The target is a bacterial four-helix bundle protein, and the binder is a helical miniprotein of 82 residues.

Target sequence: MVKVGSYEKIKAWQKAHLLALEVYLATRTFPKEEVFGLTSQLRRAAISIPTNIVEGYARQNQKVFGTFLDTAYASLVEVKYLLQFSFEIGYLGKSDFTRLESLADEVGKVLWVYMKEVKSDSRKQKAESP

Starting binder: MSEEVKRKFREVVKAVRSGASKKELERLLNELIDATKEAIKNSKGAEKKRYGKFLALVILLAMTVEMGESEEAKMVYIDAAE

The site runs across the target's helices and takes in the loop at its N-terminus. It offers greasy surface at Trp13, Leu21, Ile47, Pro50 and Val54, hydrogen-bonding partners at His17 and Tyr24, and charges at Arg28 and Glu55. The binder meets it mainly with its third and fourth helices.

Each round mutates the best binder so far, the incumbent, and is compared with it. All structures and outcomes here are computed predictions of the interface, with nothing measured.

## Round 1

Problem: Do Leu57Phe and Ala80Arg leave predicted binding unchanged?

Solution: No, it drops sharply. In the starting binder, Leu57 in helix 3 rests against the target's Thr51, and Ala80 in helix 4 against its Ile47. Both replacements are larger, and arginine brings charge to a greasy spot. Crowding is plausible, but the variant cannot be placed reliably, so its contacts are unknown.

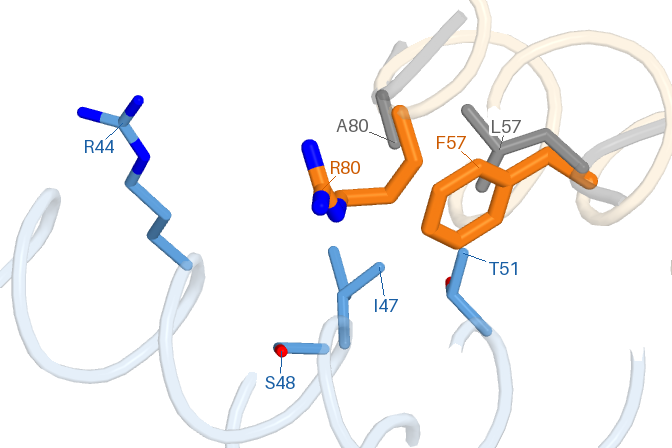
Ala80Arg and Leu57Phe on the incumbent's pose near target Ile47 and Thr51, with old side chains gray, new ones orange and target residues blue. These views use one predicted model apiece and draw its polar contacts as dashes; the text follows the consensus of the predictions, so the two can differ.

## Round 2

Problem: Is predicted binding preserved, improved or reduced following Asn30Glu and Glu72Trp?

Solution: Greatly reduced, with no dependable docking. The binder's Asn30, in helix 2, only grazes target Met1, while its Glu72, in helix 4, forms a salt bridge with target Arg28. Tryptophan replaces that charge with a bulky ring system, one possible cause of the loss.

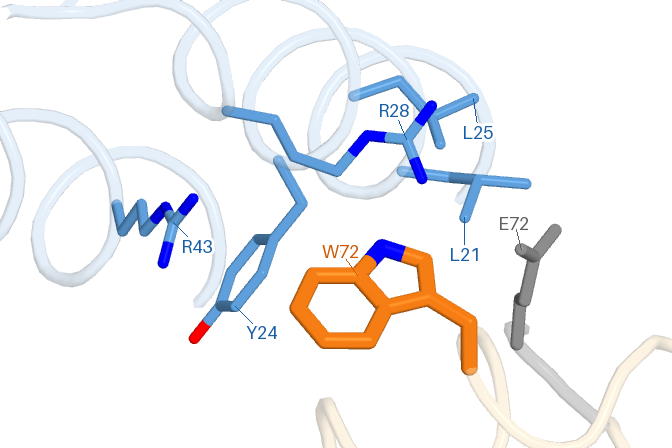
Glu72Trp with target Leu21, Tyr24, Leu25 and Arg28.

## Round 3

Problem: Do Ala56Tyr and Leu57His give the target a stronger predicted partner than the incumbent?

Solution: No, a much weaker one. These helix 3 neighbors originally lie against target Glu55 and Thr51, respectively. Tyrosine may not fit in an alanine's space, and histidine makes a greasy contact more polar, though the variant's position is too uncertain to check either idea.

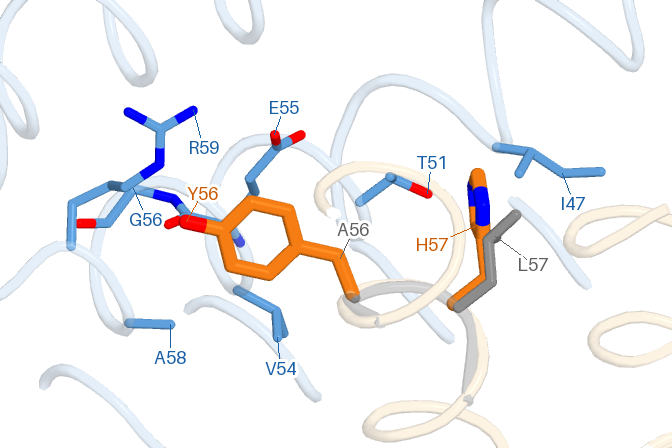
Ala56Tyr and Leu57His on the incumbent's pose, near target Thr51, Val54 and Glu55.

## Round 4

Problem: Which way does predicted affinity move with Lys53Arg, Glu72Asp and Tyr77Asn?

Solution: Steeply downward, and no convincing complex emerges. The binder's Lys53, in helix 3, only skims target Thr51 and Glu55. In helix 4, aspartate shortens the reach toward target Arg28, and asparagine removes a ring that both leans on and hydrogen-bonds to target His17. Either could matter.

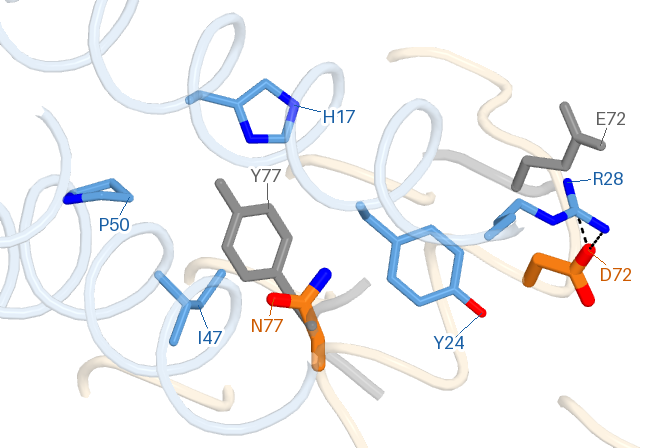
Glu72Asp and Tyr77Asn with target His17, Tyr24 and Arg28.

## Round 5

Problem: Does the variant with Glu69Arg and Tyr77Met represent an improvement in predicted binding?

Solution: No, a large regression. The binder's Glu69, in the loop before helix 4, joins Tyr77 in hydrogen-bonding to and packing against target His17. Reversing one charge and removing the other's hydroxyl probably disrupts that arrangement, although no trustworthy structure shows it.

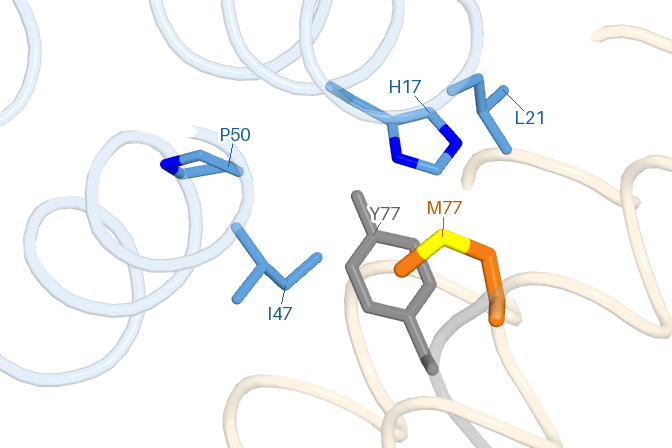
Tyr77Met with target His17, Leu21, Ile47 and Pro50.

## Round 6

Problem: Do Lys53Arg, Ala62Glu and Glu72Arg impair predicted binding?

Solution: Yes, binding is impaired in the model, and the docking is uncertain. In the incumbent, Lys53 is peripheral and Ala62, also in helix 3, makes no lasting contact with the target. Glu72Arg offers the readiest explanation, since it would put a positive charge where an acid pairs with target Arg28.

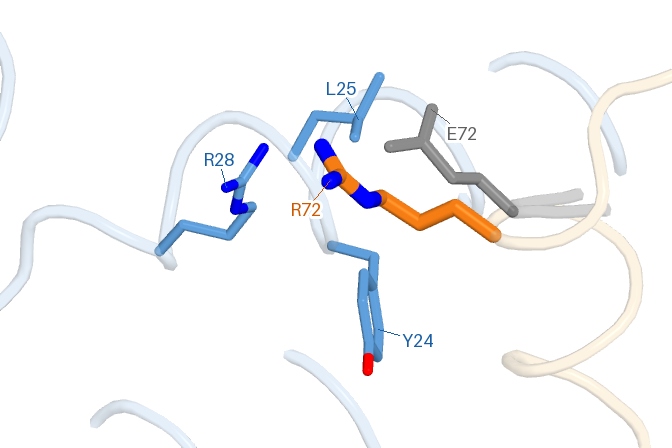
Glu72Arg with target Tyr24, Leu25 and Arg28.

## Round 7

Problem: Is predicted binding the same after Glu66Gln, Val76Leu and Ala80Gln?

Solution: No, it falls a long way. The binder's Glu66, in helix 3, hardly reaches target Val2. Its Val76 nestles among target Leu21, Tyr24 and Ile47, and Ala80 also touches Ile47. Enlarging both helix 4 residues may push the helix off this patch, but the model settles on no clear arrangement.

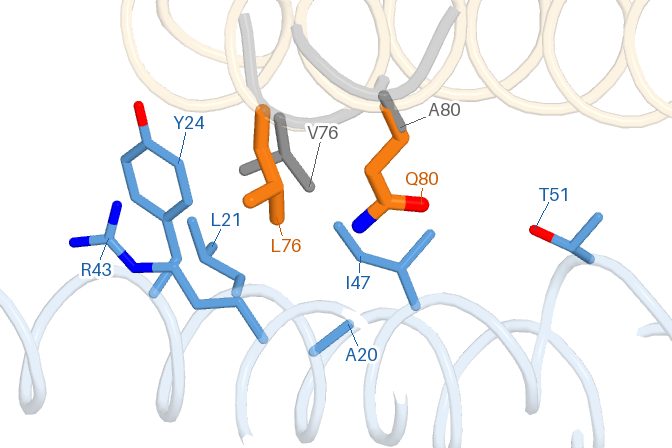
Val76Leu and Ala80Gln on the incumbent's pose, near target Leu21, Tyr24 and Ile47.

## Round 8

Problem: Do Gly52Asn and Asp79Val preserve, improve or reduce predicted binding?

Solution: They reduce it and leave the binding mode in doubt. The binder's Gly52, in helix 3, just brushes target Glu55, whereas Asp79, in helix 4, hydrogen-bonds to target Tyr24. A valine side chain cannot make that bond, which may account for the decline.

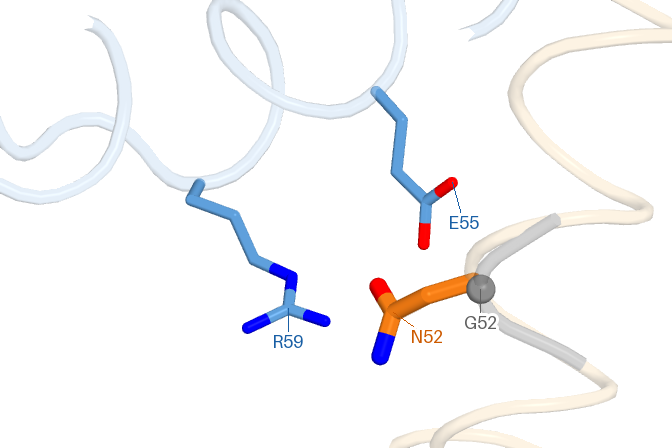
Gly52Asn with target Glu55 and Arg59.

## Round 9

Problem: Is a binder with Lys53Met, Ala56Ser and Glu69Arg expected to be a stronger partner than the incumbent?

Solution: No, a far weaker one, with no reliable placement. Methionine removes a positive charge from near target Glu55, and serine adds polarity where the binder's Ala56 touches that residue. Arginine again displaces the loop's hydrogen-bond acceptor for target His17. Glu69Arg is a recurring suspect, though never tested alone.

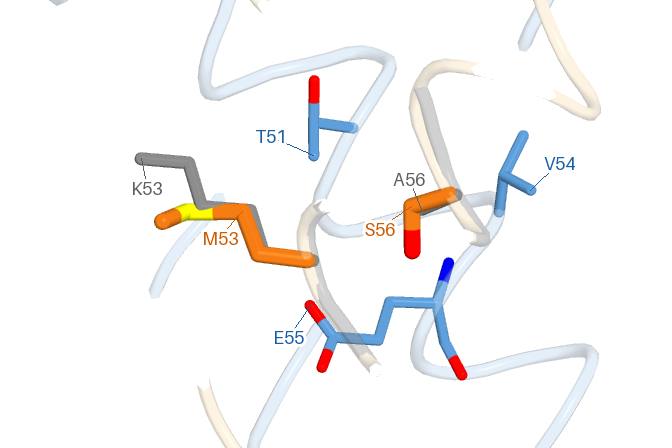
Ala56Ser and Lys53Met on the incumbent's pose, near target Thr51, Val54 and Glu55.

## Round 10

Problem: In which direction do Lys53Gly and Tyr77Leu move computed affinity?

Solution: Far downward. Leucine lacks the ring and hydroxyl that the binder's Tyr77 presents to target His17. Lys53 has little contact to lose, but glycine tends to loosen a helix. With the complex unresolved, both explanations stay open.

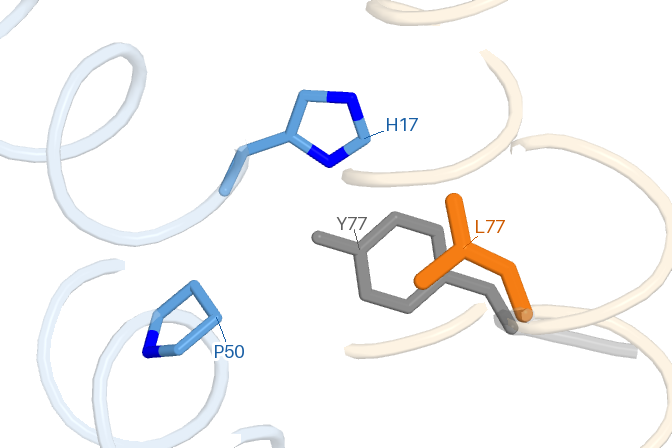
Tyr77Leu on the incumbent's pose, near target His17 and Pro50.

## Round 11

Problem: Are Thr64Val and Tyr77Ser an improvement in modelled binding?

Solution: No, a major regression, without a credible docked structure. The binder's Thr64, in helix 3, sits at the fringe of target His17, and valine is nearly the same shape. Serine keeps a hydroxyl at position 77, but probably holds it too close to the backbone to reach His17 as tyrosine does.

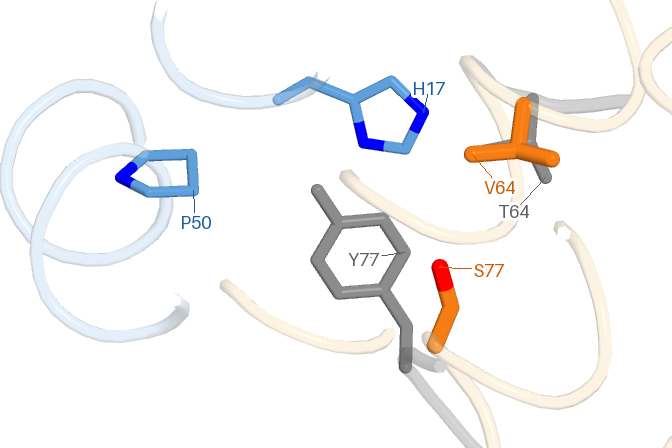
Tyr77Ser and Thr64Val with target His17 and Pro50.

## Round 12

Problem: Is predicted binding impaired by Met63Leu, Thr64Val and Asp79Glu?

Solution: No, it improves. In helix 3, Leu63 keeps methionine's contacts with target Val4 and Trp13 and adds Tyr7, suggesting that its branched tip suits this hydrophobic corner. In helix 4, the longer Glu79 retains the hydrogen bond to target Tyr24 and now lies against that residue too. The binder's Val64, like threonine, scarcely meets target His17.

The gain cannot be assigned to one mutation, and all three carry forward in the new incumbent. Since Thr64Val is tolerated here, Tyr77Ser looks the likelier cause of round 11's loss.

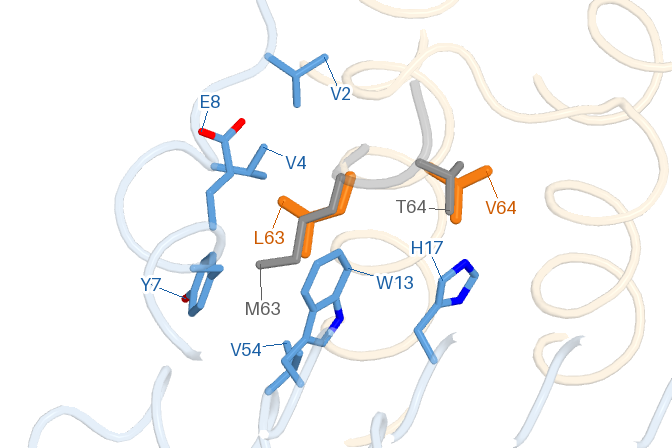
Met63Leu and Thr64Val with target Val4, Tyr7, Trp13 and His17.

## Round 13

Problem: Do Leu60Val and Glu79Gln leave computed binding where it is?

Solution: No, it goes down heavily, and the docking becomes unreliable. The incumbent's Leu60, in helix 3, sits among target Trp13, Pro50, Thr51 and Val54, so the shorter valine could leave a central gap. Glutamine can still hydrogen-bond, but it is generally a weaker acceptor than glutamate for a hydroxyl like that of target Tyr24.

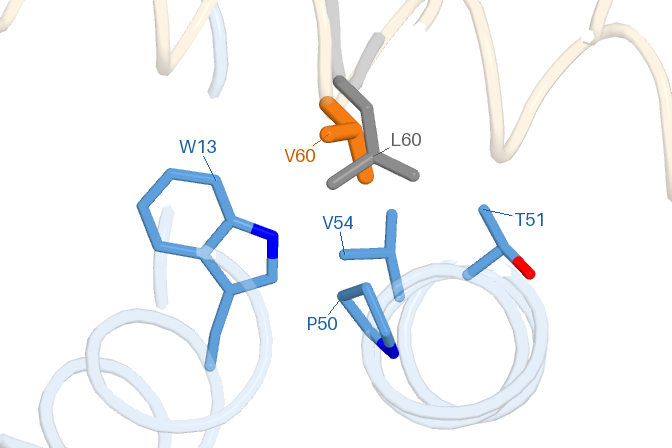
Leu60Val with target Trp13, Pro50, Thr51 and Val54.

## Round 14

Problem: Following Glu26Asp, Ala62Met and Leu63Val, is predicted binding preserved, improved or reduced?

Solution: Severely reduced. In the incumbent, Glu26 of helix 2 touches target Met1 and Val2, Ala62 also touches Val2, and Leu63 meets Val4, Tyr7 and Trp13. Shortening two of these side chains while enlarging the third may spoil the fit around the target's N-terminus. The variant's own contacts cannot be determined.

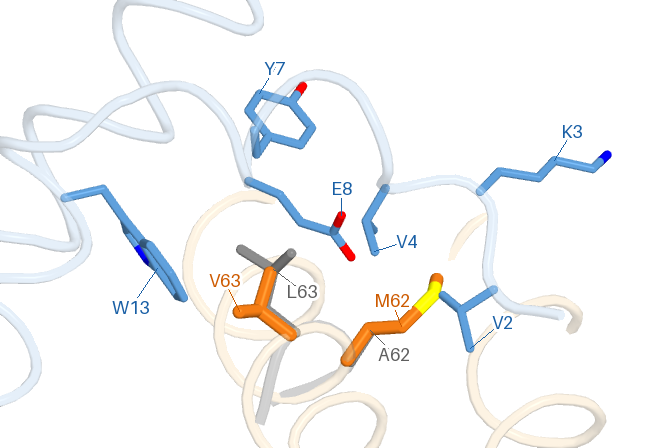
Leu63Val and Ala62Met on the incumbent's pose, near target Val2, Val4, Tyr7 and Trp13.

## Round 15

Problem: Would Lys53Asn and Ala56Tyr give the target a stronger predicted partner?

Solution: No, a very much weaker one, whose position is unclear. The binder's Lys53 remains marginal, while Ala56 now fits against target Val54 as well as Glu55. As in round 3, tyrosine may simply be too big for the space.

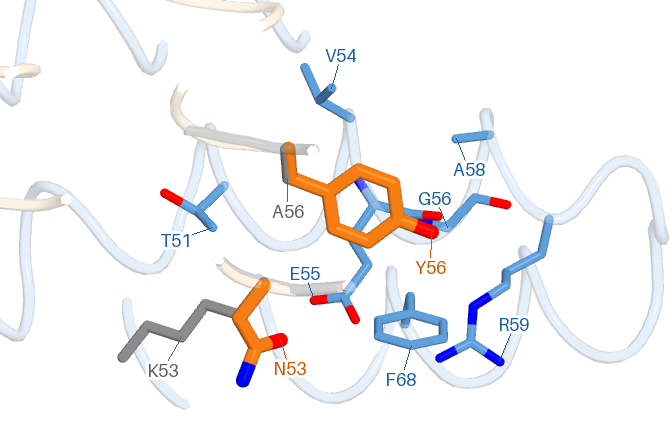
Ala56Tyr and Lys53Asn on the incumbent's pose, near target Val54, Glu55 and Arg59.

## Round 16

Problem: Where does predicted affinity go with Leu63Phe, Glu69Asp and Glu72Asp?

Solution: Sharply downward, and no firm binding mode is found. Phenylalanine may crowd the corner formed by target Val4, Tyr7 and Trp13. The aspartates keep their charge but may fall short of target His17 and Arg28, the respective partners of the binder's Glu69 and Glu72.

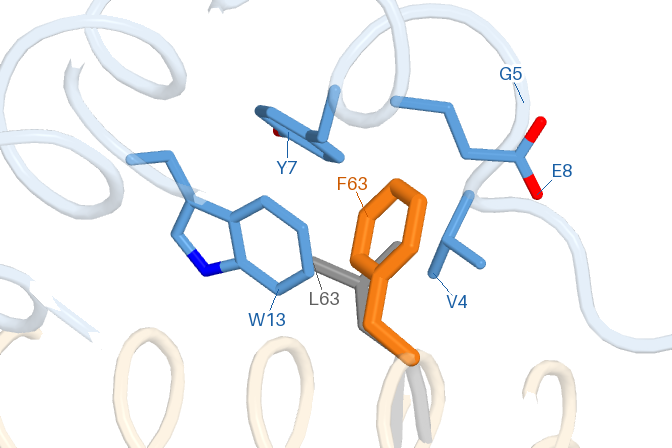
Leu63Phe on the incumbent's pose, near target Val4, Tyr7 and Trp13.

## Round 17

Problem: Does the variant with Gly52Arg and Met67Arg represent an improvement in predicted binding?

Solution: Yes, a large one. Both positions are in the binder's helix 3. Where glycine hardly touched target Glu55, Arg52 lies against target Arg59, despite their like charges. Arg67 keeps methionine's contact with target Trp13, and arginine's long chain and flat, charged tip often suit an aromatic ring. Elsewhere, the binder's Glu72 gains packing on target Leu25, and Val76 recovers its contact with target Leu21.

Replacing glycine may also steady the helix, but the contacts do not fully explain so large a gain or say which mutation supplies it. Both enter the new incumbent.

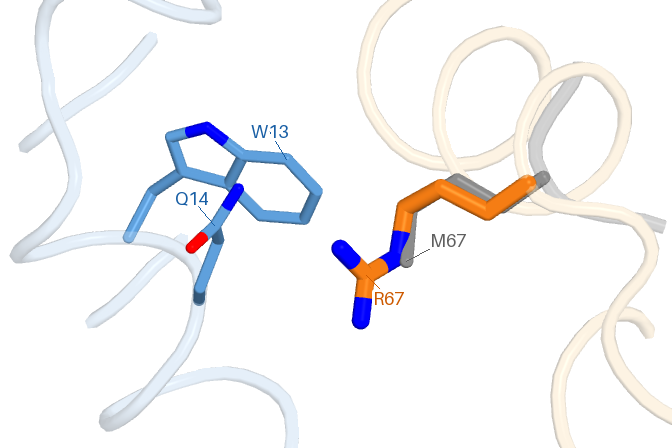
Met67Arg with target Trp13 and Gln14.

## Round 18

Problem: Do Ala56Val, Arg67Pro and Glu79Leu impair modelled binding?

Solution: Yes, badly, and the complex loses definition. Valine adds bulk beside target Val54 and Glu55. Proline removes the long side chain lying on target Trp13 and may distort the binder's helix 3. Leucine cannot hydrogen-bond to target Tyr24. Any of these could be costly.

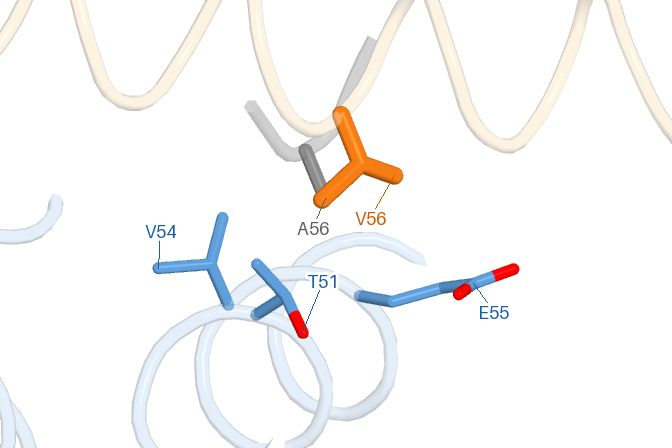
Ala56Val with target Thr51, Val54 and Glu55.

## Round 19

Problem: Is predicted binding unchanged by Val64His and Arg67Asn?

Solution: No, it drops a great deal. Histidine puts a larger, polar ring where the binder's Val64 only just reaches target His17. Asparagine may be too short to cover target Trp13 as methionine and arginine do. Without a dependable structure, both remain inferences.

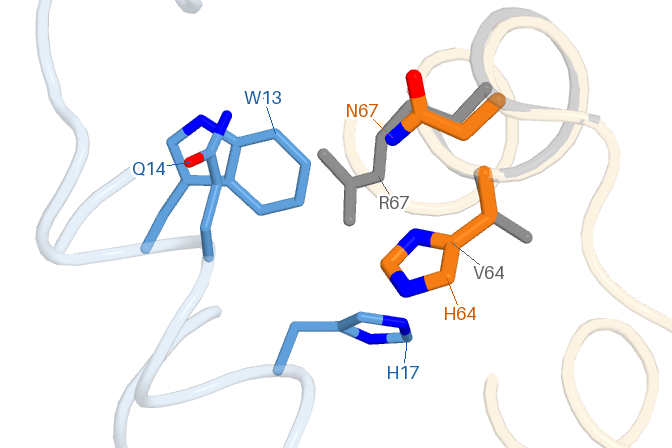
Arg67Asn and Val64His on the incumbent's pose, near target Trp13, Gln14 and His17.

## What this target wants

The best design is the one from round 17, carrying Gly52Arg, Met63Leu, Thr64Val, Met67Arg and Asp79Glu. Its interface is modelled with confidence, and it is predicted to bind far better than the starting binder.

Final binder: MSEEVKRKFREVVKAVRSGASKKELERLLNELIDATKEAIKNSKGAEKKRYRKFLALVILLALVVERGESEEAKMVYIEAAE

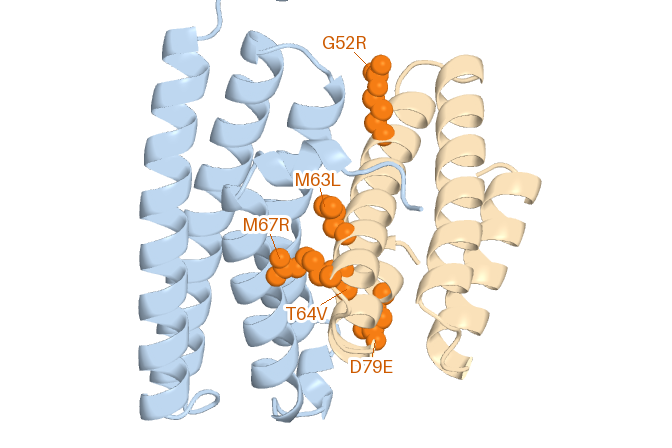
The final complex, with the target pale blue, the binder pale orange and side chains that differ from the start as orange spheres.

Because mutations always arrive together, the advice for any single position is an inference. Along the binder's helix 3, the predictions favor a small alanine at 56 and aliphatic side chains at 57, 59, 60 and 63, covering target Val4, Tyr7, Trp13, Pro50, Thr51 and Val54. They also favor a long side chain at 67 against target Trp13, and arginine there together with arginine at 52. In helix 4, compact Ala73, Val76 and Ala80 cover target Leu21 and Ile47.

For polar contacts, the predictions favor binder Glu69 and Tyr77 at target His17, and Glu79 at target Tyr24. Every variant that replaces binder Glu72 fares worse, although in the final model it packs on target Leu25 and its salt bridge to Arg28 is no longer seen. Helix 2 secures the target's N-terminus, where binder Asn30 hydrogen-bonds to the backbone and Asp34 pairs with target Lys3.

The changes to avoid, on these predictions, are added bulk at binder positions 56, 57, 76 and 80, shortened side chains at 60, 63 and 67, an aromatic ring at 63, and the loss of hydrogen-bonding partners for the target's His17 and Tyr24.